# Swapping side chains on a minibinder for a Burkholderiales cupin

The starting design is a 94-residue helical minibinder aimed at a cupin from Burkholderiales. The structures and outcomes described here are all computed, with each design judged at its predicted interface, and none is measured.

Target sequence: MSHFSFARSASLVALAMIPMASWAIHGAEGVEWGAPPPVLAKGAKFAVLLGDPNQPGPYVVRLSVPAGYRVLPHWHSQAENVTVISGTVMIGMGDKWDSKALKVQKAGSFGSIPAKTNHFAMFKVPTVIQIHGEGPFDLNYVDPADDPQKAYK

Starting binder: SEFEEKADELYDLAEALLNGDDLDDDDADELLAALQEFVRAYDEEFDDDDFDDDDIDHVIVDMWDILYDMQENGIKGIRRFYFLFLRFLRLVRQ

Computed backbone of the complex, before any changes:
């Protein structure tokens, strides 16, 4: 009898029979991009991968932004867990915009920003981030005048 | 290369604005779009993970900061933007 322990080779057929459609989360091609929450400046695209970010409960969303896009100083009521899918985000901590405080986070990086922690971001190149957490996912500007909804649409 | 094409387009636009009339909203939007395309092309051509050079990252951030404030600073903003852009190009060619 062969000792090549390929008894697990039978799983090759089992893999071919696993349905993919109901549970697969596609990368860029499977993501349905739409309008961002109106609290975000123009130029962003937003996608909900799981749950409802406007409600309590687990959610997963993605944000796609052009180079140079900024999110001015703000905080969230819940912790924000950020994964850089592609591109580069630069994140700074504090209640005022200070480009010298930005720290670079390349694709593959993960960070968690605690609830009610003031921070700001700039995206060096075209960037996709994934955000997950427990909803609601809100965004509260430190300076209310920074809210695009309050300036003009 | 596409990087060189977008660099030339941004250079020509910045030089025209530096020598031309007062900057308006259409000019600011055009410069923003050109910088976005230039940075995209830069990112596609160069491996960013070996750039631990804080000078390049700070130059890019300074260019964006000036552009966002340009409506208030006019020709002074465009002059500083132009010199930062030339510095960026010199750093990349090293």
């Amino acid at each position: 009898m062969s000792h090549f322990s390929f008894a697990r080779s039978a799983s090759l057929v089992a893999l071919a029979m696993i349905p993919m459609a109901s549970w697969a989360i596609h990368g860029a091609e499977g993501v349905e991009w739409g309008a961002p929450p109106p609290v975000l400046a123009k130029g962003a695209k937003f996608a909900v991968l799981l749950g409802d970010p406007n409600q309590p409960g687990p959610y997963v969303v993605r944000l796609s932004v052009p180079a140079g896009y900024r999110v001015l100083p703000h905080w969230h009521s819940q912790a924000e867990n950020v994964t850089v899918i592609s591109g580069t985000v630069m994140i700074g901590m504090g209640d005022k915009w200070d480009s010298k405080a930005l720290k670079v986070q390349k694709a593959g990086s993960f960070g968690s920003i605690p609830a009610k922690t003031n921070h700001f971001a700039m995206f060096k190149v075209p960037t996709v981030i994934q955000i997950h957490g427990e909803g609601p996912f809100d965004l509260n500007y430190v300076d209310p005048a920074d809210d695009p909804q309050k300036a003009y649409k | 290369s596409e990087f060189e094409e977008k660099a030339d387009e941004l250079y020509d636009l910045a030089e025209a604005l530096l020598n031309g009339d007062d900057l308006d909203d259409d000019d600011a939007d055009e410069l923003l779009a050109a910088l976005q395309e230039f940075v995209r092309a830069y990112d596609e051509e160069f491996d960013d993970d070996d750039f631990d050079d804080d000078d390049i990252d700070h130059v890019i951030v300074d260019m964006w900061d000036i552009l966002y404030d340009m409506q208030e600073n006019g020709i002074k903003g465009i002059r500083r933007f132009y010199f930062l852009f030339l510095r960026f190009l010199r750093l990349v060619r090293q």

The binder meets the target with its second and third helices and the loop between them. On helix 2, Gln36 hydrogen-bonds to the backbone of target Ala67, while Val39, Arg40 and Asp43 lie along a patch formed by target Ala67, Val125 and Pro126. Asp48 in the loop and Asp57 on helix 3 both form salt bridges with target Lys124.

Further along helix 3, Ile60 touches that same lysine, Val61 and Trp64 flank target Met122, Asp65 hydrogen-bonds to target Ser99, and Tyr68 reaches target Gly68 and Arg70.

Each candidate carries one or two swaps in the binder and is compared with the parent sequence, the best design up to that point.

## Arg40→Tyr and Asp65→Glu

Predicted binding strength for this variant seems lower than for the parent sequence. Arg40 rests on target Pro126 in the parent, and Asp65 hydrogen-bonds to target Ser99. Glutamate keeps the charge but reaches further, which may spoil that bond. The variant cannot be placed reliably, though, and either swap could be responsible.

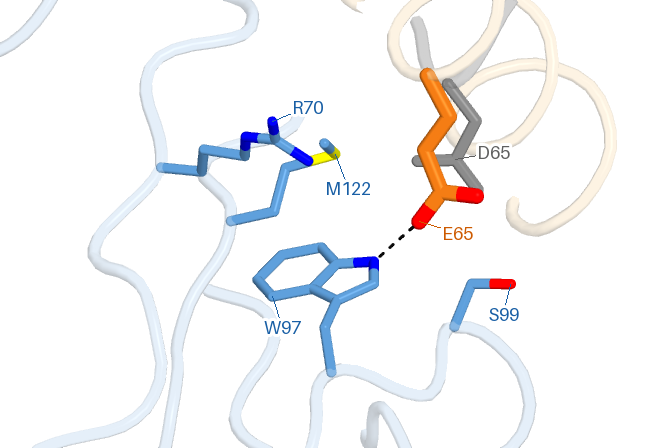
Asp65→Glu near target Arg70, Trp97, Ser99 and Met122, with the old side chain gray, the new one orange and target residues blue. These views use one predicted model apiece and draw its polar contacts as dashes; a bond that most other predictions lack is treated as absent in the text.

## Asp62→Asn and Asp65→Val

This candidate is predicted to bind far less avidly than the parent sequence. Asp62 has no steady partner on the target, whereas Asp65 has Ser99, and a valine side chain cannot hydrogen-bond. That loss is a plausible cause, but two charges vanish together and no dependable complex emerges to separate their effects.

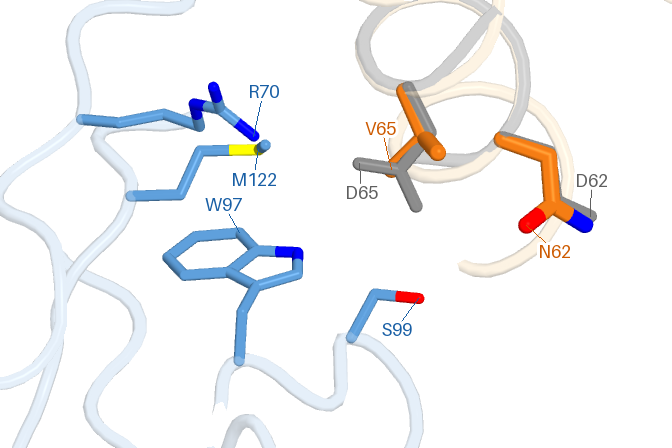
Asp65→Val and Asp62→Asn, laid onto the parent's pose, with target Arg70, Trp97, Ser99 and Met122.

## Asp43→Gln and Asp57→Asn

Here is the prediction for this pair: binding is sharply down. In the parent, Asp43 lies against target Val125, and Asp57 both touches and pairs with target Lys124. Asparagine has nearly aspartate's shape but no charge, so it cannot keep the salt bridge. The variant's position is uncertain, and Gln43 may contribute too.

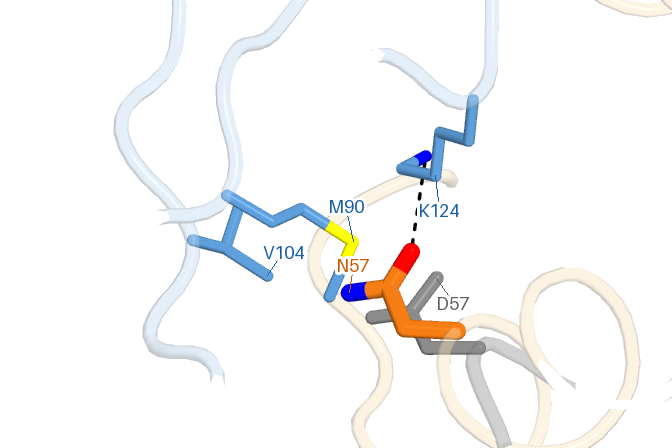
Asp57→Asn beside target Met90, Val104 and Lys124.

## Asp43→Ile and Tyr68→Asp

It would seem that these swaps leave computed affinity much lower. Binder Tyr68 sits against target Gly68 and Arg70 and hydrogen-bonds to the glycine's backbone, a reach that aspartate lacks. Isoleucine looks a reasonable neighbor for target Val125, but without a credible model of the complex its own effect stays hidden.

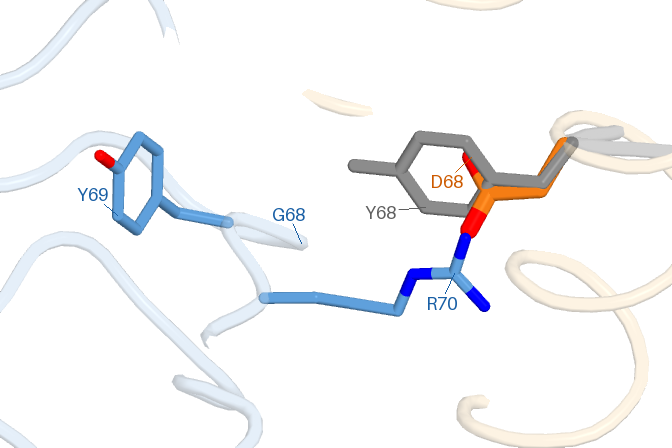
Tyr68→Asp, laid onto the parent's pose, with target Gly68, Tyr69 and Arg70.

## Asp48→Glu and Asp65→Ala

Under these swaps, predicted affinity drops steeply. Glutamate could in principle keep Asp48's salt bridge to target Lys124, while alanine has no way to keep Asp65's hydrogen bond to target Ser99. That makes position 65 the likelier culprit, although the variant finds no clear placement to confirm it.

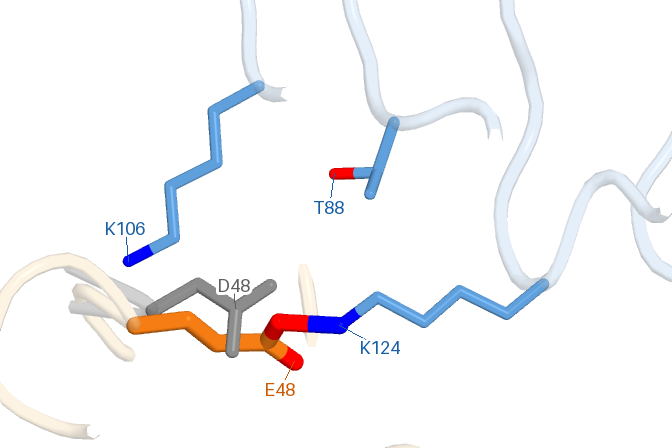
Asp48→Glu with target Thr88, Lys106 and Lys124.

## Val61→Gln

Put simply, Val61→Gln is expected to make this binder stick far less tightly. Valine nestles among target Met90, Ser99, Leu102 and Met122, a mostly greasy pocket. Glutamine is longer, and its amide probably pays a price for leaving water without finding good partners. This swap alone is enough to leave the docking unresolved.

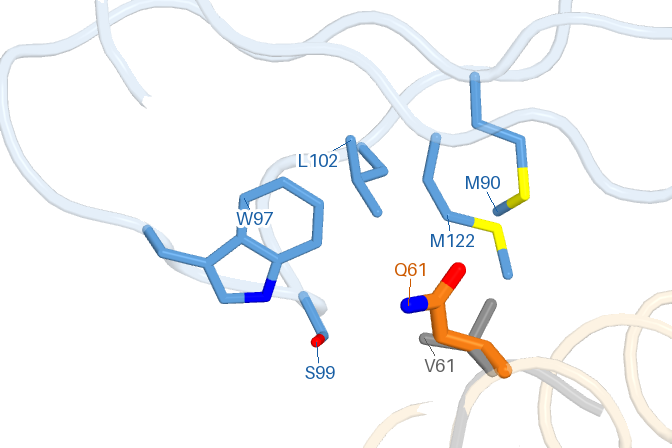
Val61→Gln among target Met90, Trp97, Ser99, Leu102 and Met122.

## Asp49→Pro and Tyr68→Lys

Modelled binding strength for this variant seems far below that of the parent sequence. Asp49 only grazes target Lys106, but proline could reshape its loop. Lysine at binder position 68 trades a flat ring for a positive charge beside target Arg70. Either could explain why the binder no longer settles in one convincing position.

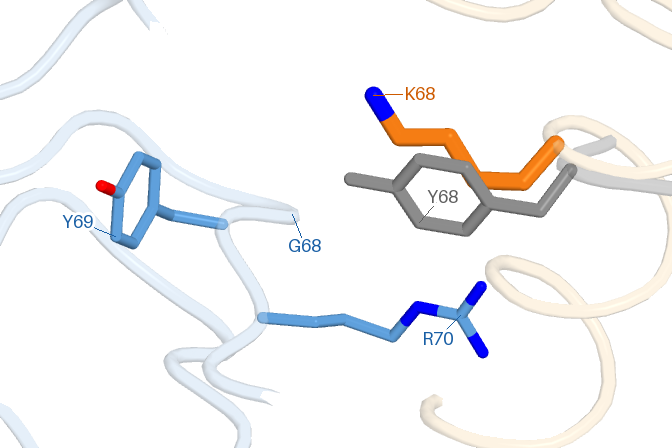
Tyr68→Lys next to target Gly68, Tyr69 and Arg70.

## Asp48→Trp and Tyr68→Asp

This candidate is expected to bind much less avidly than the parent sequence. Tryptophan cannot supply Asp48's salt bridge to target Lys124, and aspartate removes the ring that lies on target Gly68 and Arg70. With both ends of the interface altered and no trustworthy structure, the loss cannot be divided between them.

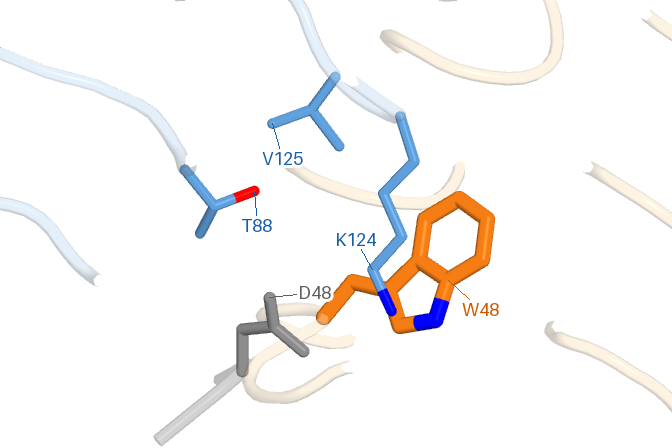
Asp48→Trp with target Thr88, Lys124 and Val125.

## Asp49→Gln and Asp65→His

The computed call for this pair is that binding falls a long way. Asp49 has only its faint contact with target Lys106 to lose. Histidine is bulkier than Asp65 and lacks its negative charge, so it may fit poorly by target Ser99. The variant's arrangement is too uncertain to check this.

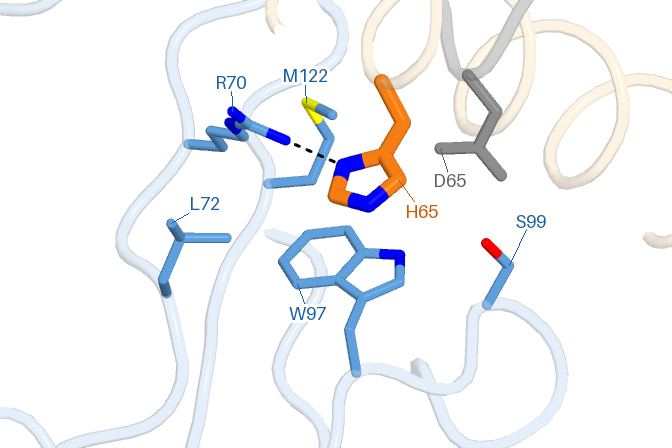
Asp65→His near target Arg70, Leu72, Trp97, Ser99 and Met122.

## His58→Ala

It would seem that His58→Ala leaves predicted affinity higher. Neither side chain at this helix 3 position makes steady contact with the target, so direct contacts do not explain the gain. Alanine favors helices and may steady the one carrying Asp57 and Val61. The swap joins the parent sequence.

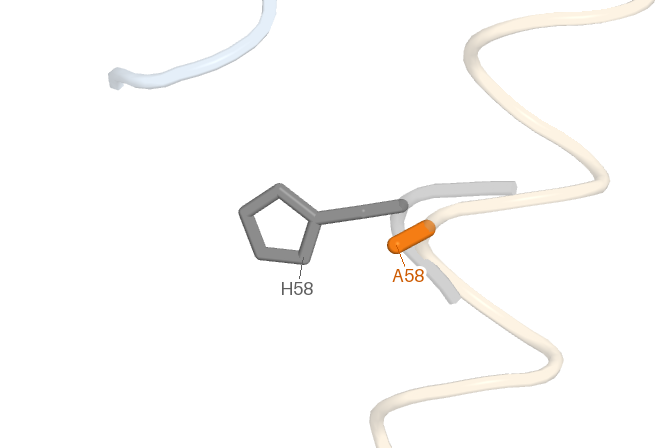
His58→Ala, with no target residue close enough to be drawn.

## Arg40→Tyr and Asp65→Asn

Under these swaps, modelled affinity goes down sharply. In the new parent, Asp65 hydrogen-bonds to both Trp97 and Ser99 of the target. Asparagine turns one accepting oxygen into a donor group and drops the charge, which could upset that arrangement. Tyrosine also replaces the arginine on target Pro126, and no reliable complex shows which matters more.

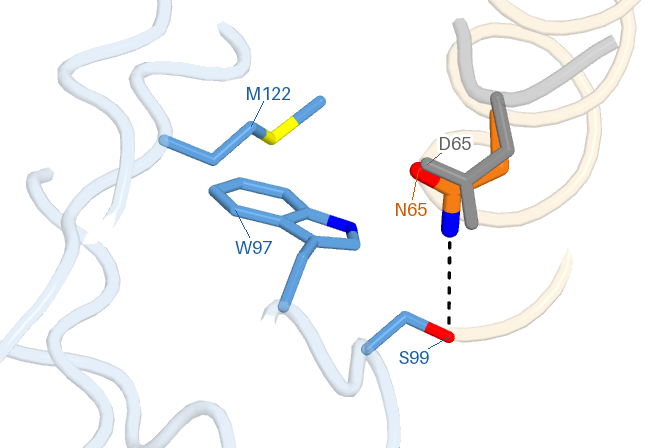
Asp65→Asn with target Trp97, Ser99 and Met122.

## Gln36→Gly and Tyr68→His

Put simply, this pair is predicted to make the binder stick less tightly. Gln36 leans on target Pro66 in the current parent, whereas glycine just brushes target Ala67. Binder Val39 also loses touch with target Ala67 and Val125.

His68 keeps the hydrogen bond to the backbone of target Gly68 and the contact with Arg70, but no longer packs against the glycine. Thinner packing at both sites may account for the decline.

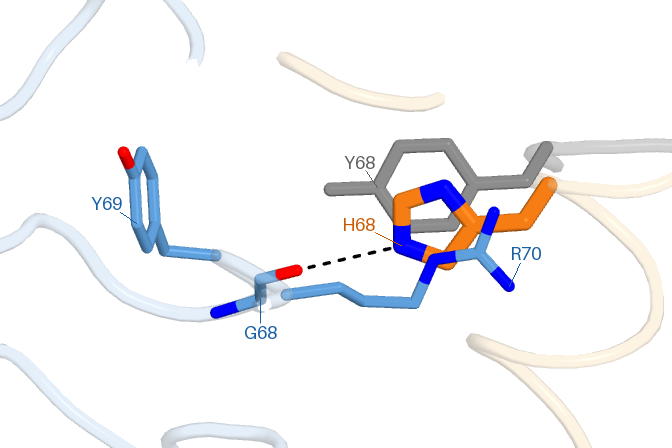
Tyr68→His beside target Gly68, Tyr69 and Arg70.

## Asp52→Arg and Asp57→Glu

Predicted binding strength for this variant seems much lower than for the parent sequence. Loop residue Asp52 forms a salt bridge with target Lys106, so arginine would turn attraction into repulsion. Glu57 keeps its charge but may be too long for the fit against target Lys124. Both explanations are tentative, since the variant has no well-defined placement.

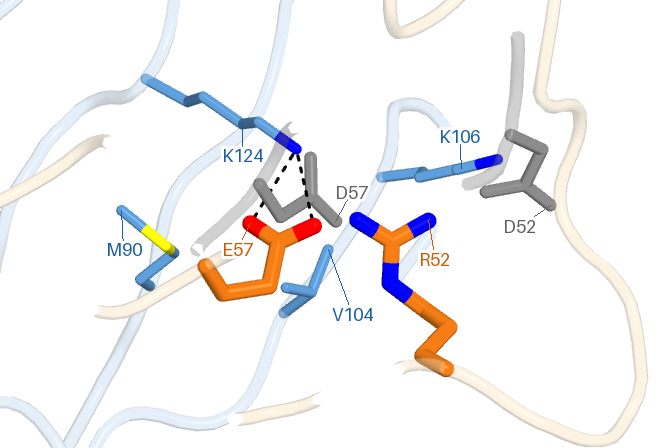
Asp57→Glu and Asp52→Arg with target Met90, Val104, Lys106 and Lys124.

## Tyr68→Phe

The Tyr68→Phe variant is predicted to bind far less avidly than the parent sequence. The ring still lies on target Gly68 and Arg70, but the hydrogen bond to the glycine's backbone goes with the hydroxyl. Binder Asp57 also stops packing against target Lys124.

That hydroxyl is the only chemical difference, which suggests it helps hold helix 3 in register. Histidine's ability to keep the bond fits the milder loss seen in its candidate.

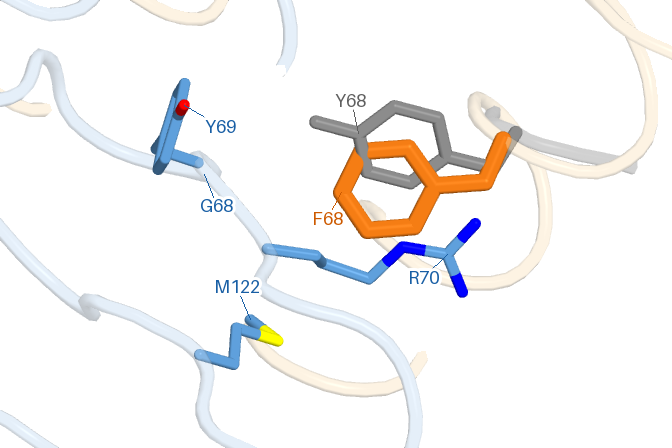
Tyr68→Phe with target Gly68, Tyr69, Arg70 and Met122.

## Arg40→Leu

Here is the prediction for Arg40→Leu: binding is down. Leucine rests on target Pro126 just as arginine does, so the contacts offer no explanation. A more hydrophobic side chain is apparently not enough by itself, even facing a nonpolar proline ring.

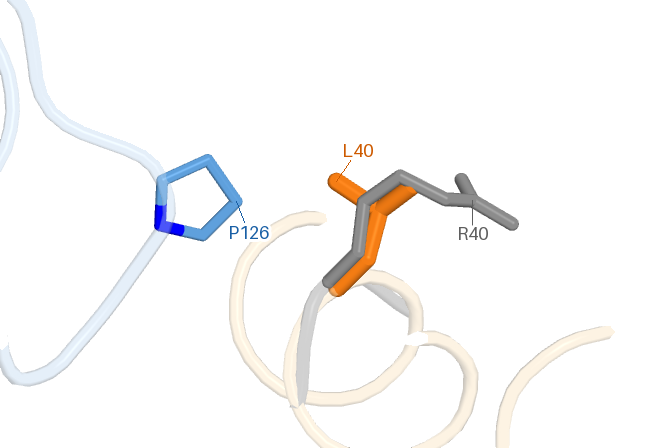
Arg40→Leu against target Pro126.

## Asp43→Phe

It would seem that Asp43→Phe leaves computed affinity lower. Phenylalanine keeps the contact with target Val125 and adds one with Lys124, while binder Glu72 gains a salt bridge to target Arg70. These additions do not account for a decline. One possibility is that the lost negative charge was useful near the target's lysine.

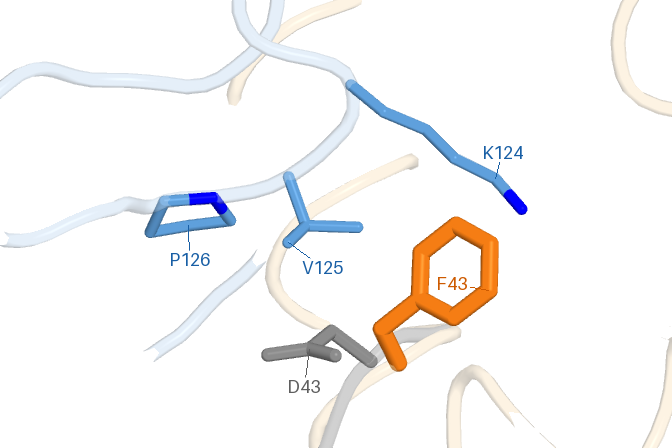
Asp43→Phe with target Lys124, Val125 and Pro126.

## Phe51→Asp and Trp64→Phe

Under these swaps, predicted affinity goes up. Phe64 covers target Ala67, Gly68 and Met122 as tryptophan does, and loop position 51 has no steady target contact before or after. The smaller ring may sit more comfortably, or the extra acid may suit the target's lysines. The contacts cannot decide between these ideas, and both swaps enter the parent sequence.

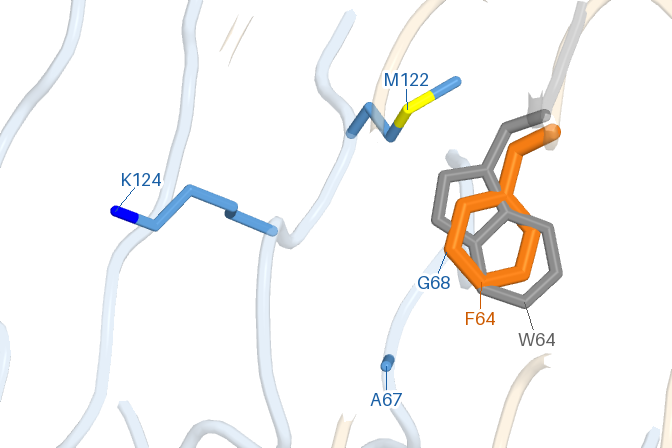
Trp64→Phe with target Ala67, Gly68, Met122 and Lys124.

## Phe38→His and Arg40→Ile

Put simply, this pair is expected to make the binder stick more tightly, and both swaps are kept. Position 38 stays out of steady contact, and Ile40 takes over on target Pro126.

Their neighbors shift. Binder Gln36 moves its packing from target Pro66 to Ala67, Val39 trades target Ala67 and Val125 for Lys124, and Asp57 now touches target Met90. The gain may come from this reseating. Leucine at 40 is unfavorable on its own, so greasiness is an unlikely explanation, and neither swap can claim sole credit.

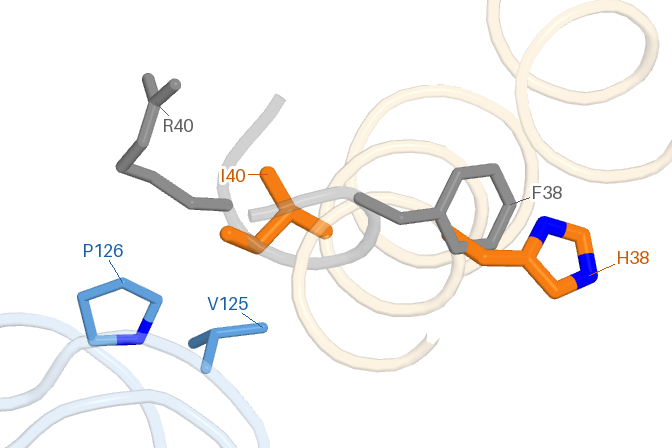
Arg40→Ile and Phe38→His with target Val125 and Pro126.

## The resulting design

The best design carries Phe38→His, Arg40→Ile, Phe51→Asp, His58→Ala and Trp64→Phe. It is predicted to bind far better than the starting design, and its interface is modelled with confidence.

Final binder: SEFEEKADELYDLAEALLNGDDLDDDDADELLAALQEHVIAYDEEFDDDDDDDDDIDAVIVDMFDILYDMQENGIKGIRRFYFLFLRFLRLVRQ

In this complex, binder Asp47 forms salt bridges with target Lys106 and Lys124. Ala58 now touches target Ser99, and Asp62 hydrogen-bonds to it. Binder Asp65 pairs with target Arg70 and hydrogen-bonds to target Trp97.

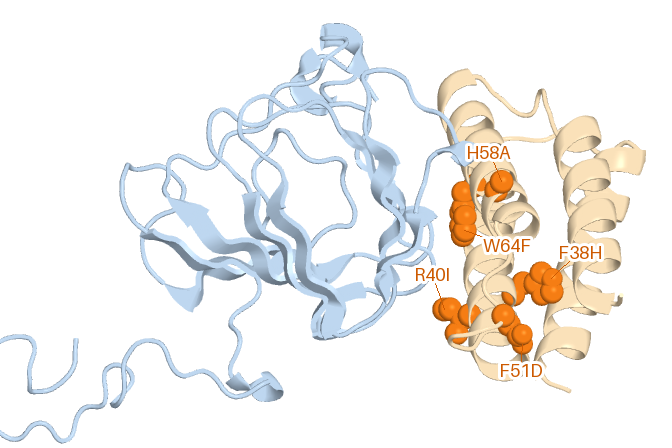
The whole final complex, with the target pale blue, the binder pale orange and side chains that differ from the start as orange spheres.

## What this target wants from a binder

The predictions favor an interface carried by helix 3, and single swaps give the clearest evidence at two binder positions. Position 61 wants a compact nonpolar side chain such as valine among target Met90, Leu102 and Met122, where glutamine is costly. Position 68 wants tyrosine, with its ring on target Gly68 and Arg70 and its hydroxyl bonded to the glycine's backbone. Between them, phenylalanine serves at 64 and alanine is preferred to histidine at 58.

The predictions also favor acids facing the target's positive charges: aspartates at 57 and 65, and an acidic loop near target Lys106 and Lys124. Every candidate that replaces Asp57 or Asp65 fares worse, even with glutamate, although each also carries a second swap.

On helix 2, the favored combination keeps Gln36 and Asp43 and pairs Ile40 with His38. The changes to avoid are stripping the hydroxyl from Tyr68, putting a long polar side chain at 61, and adding hydrophobic surface for its own sake, since Leu40 and Phe43 each lower predicted affinity while still touching the target.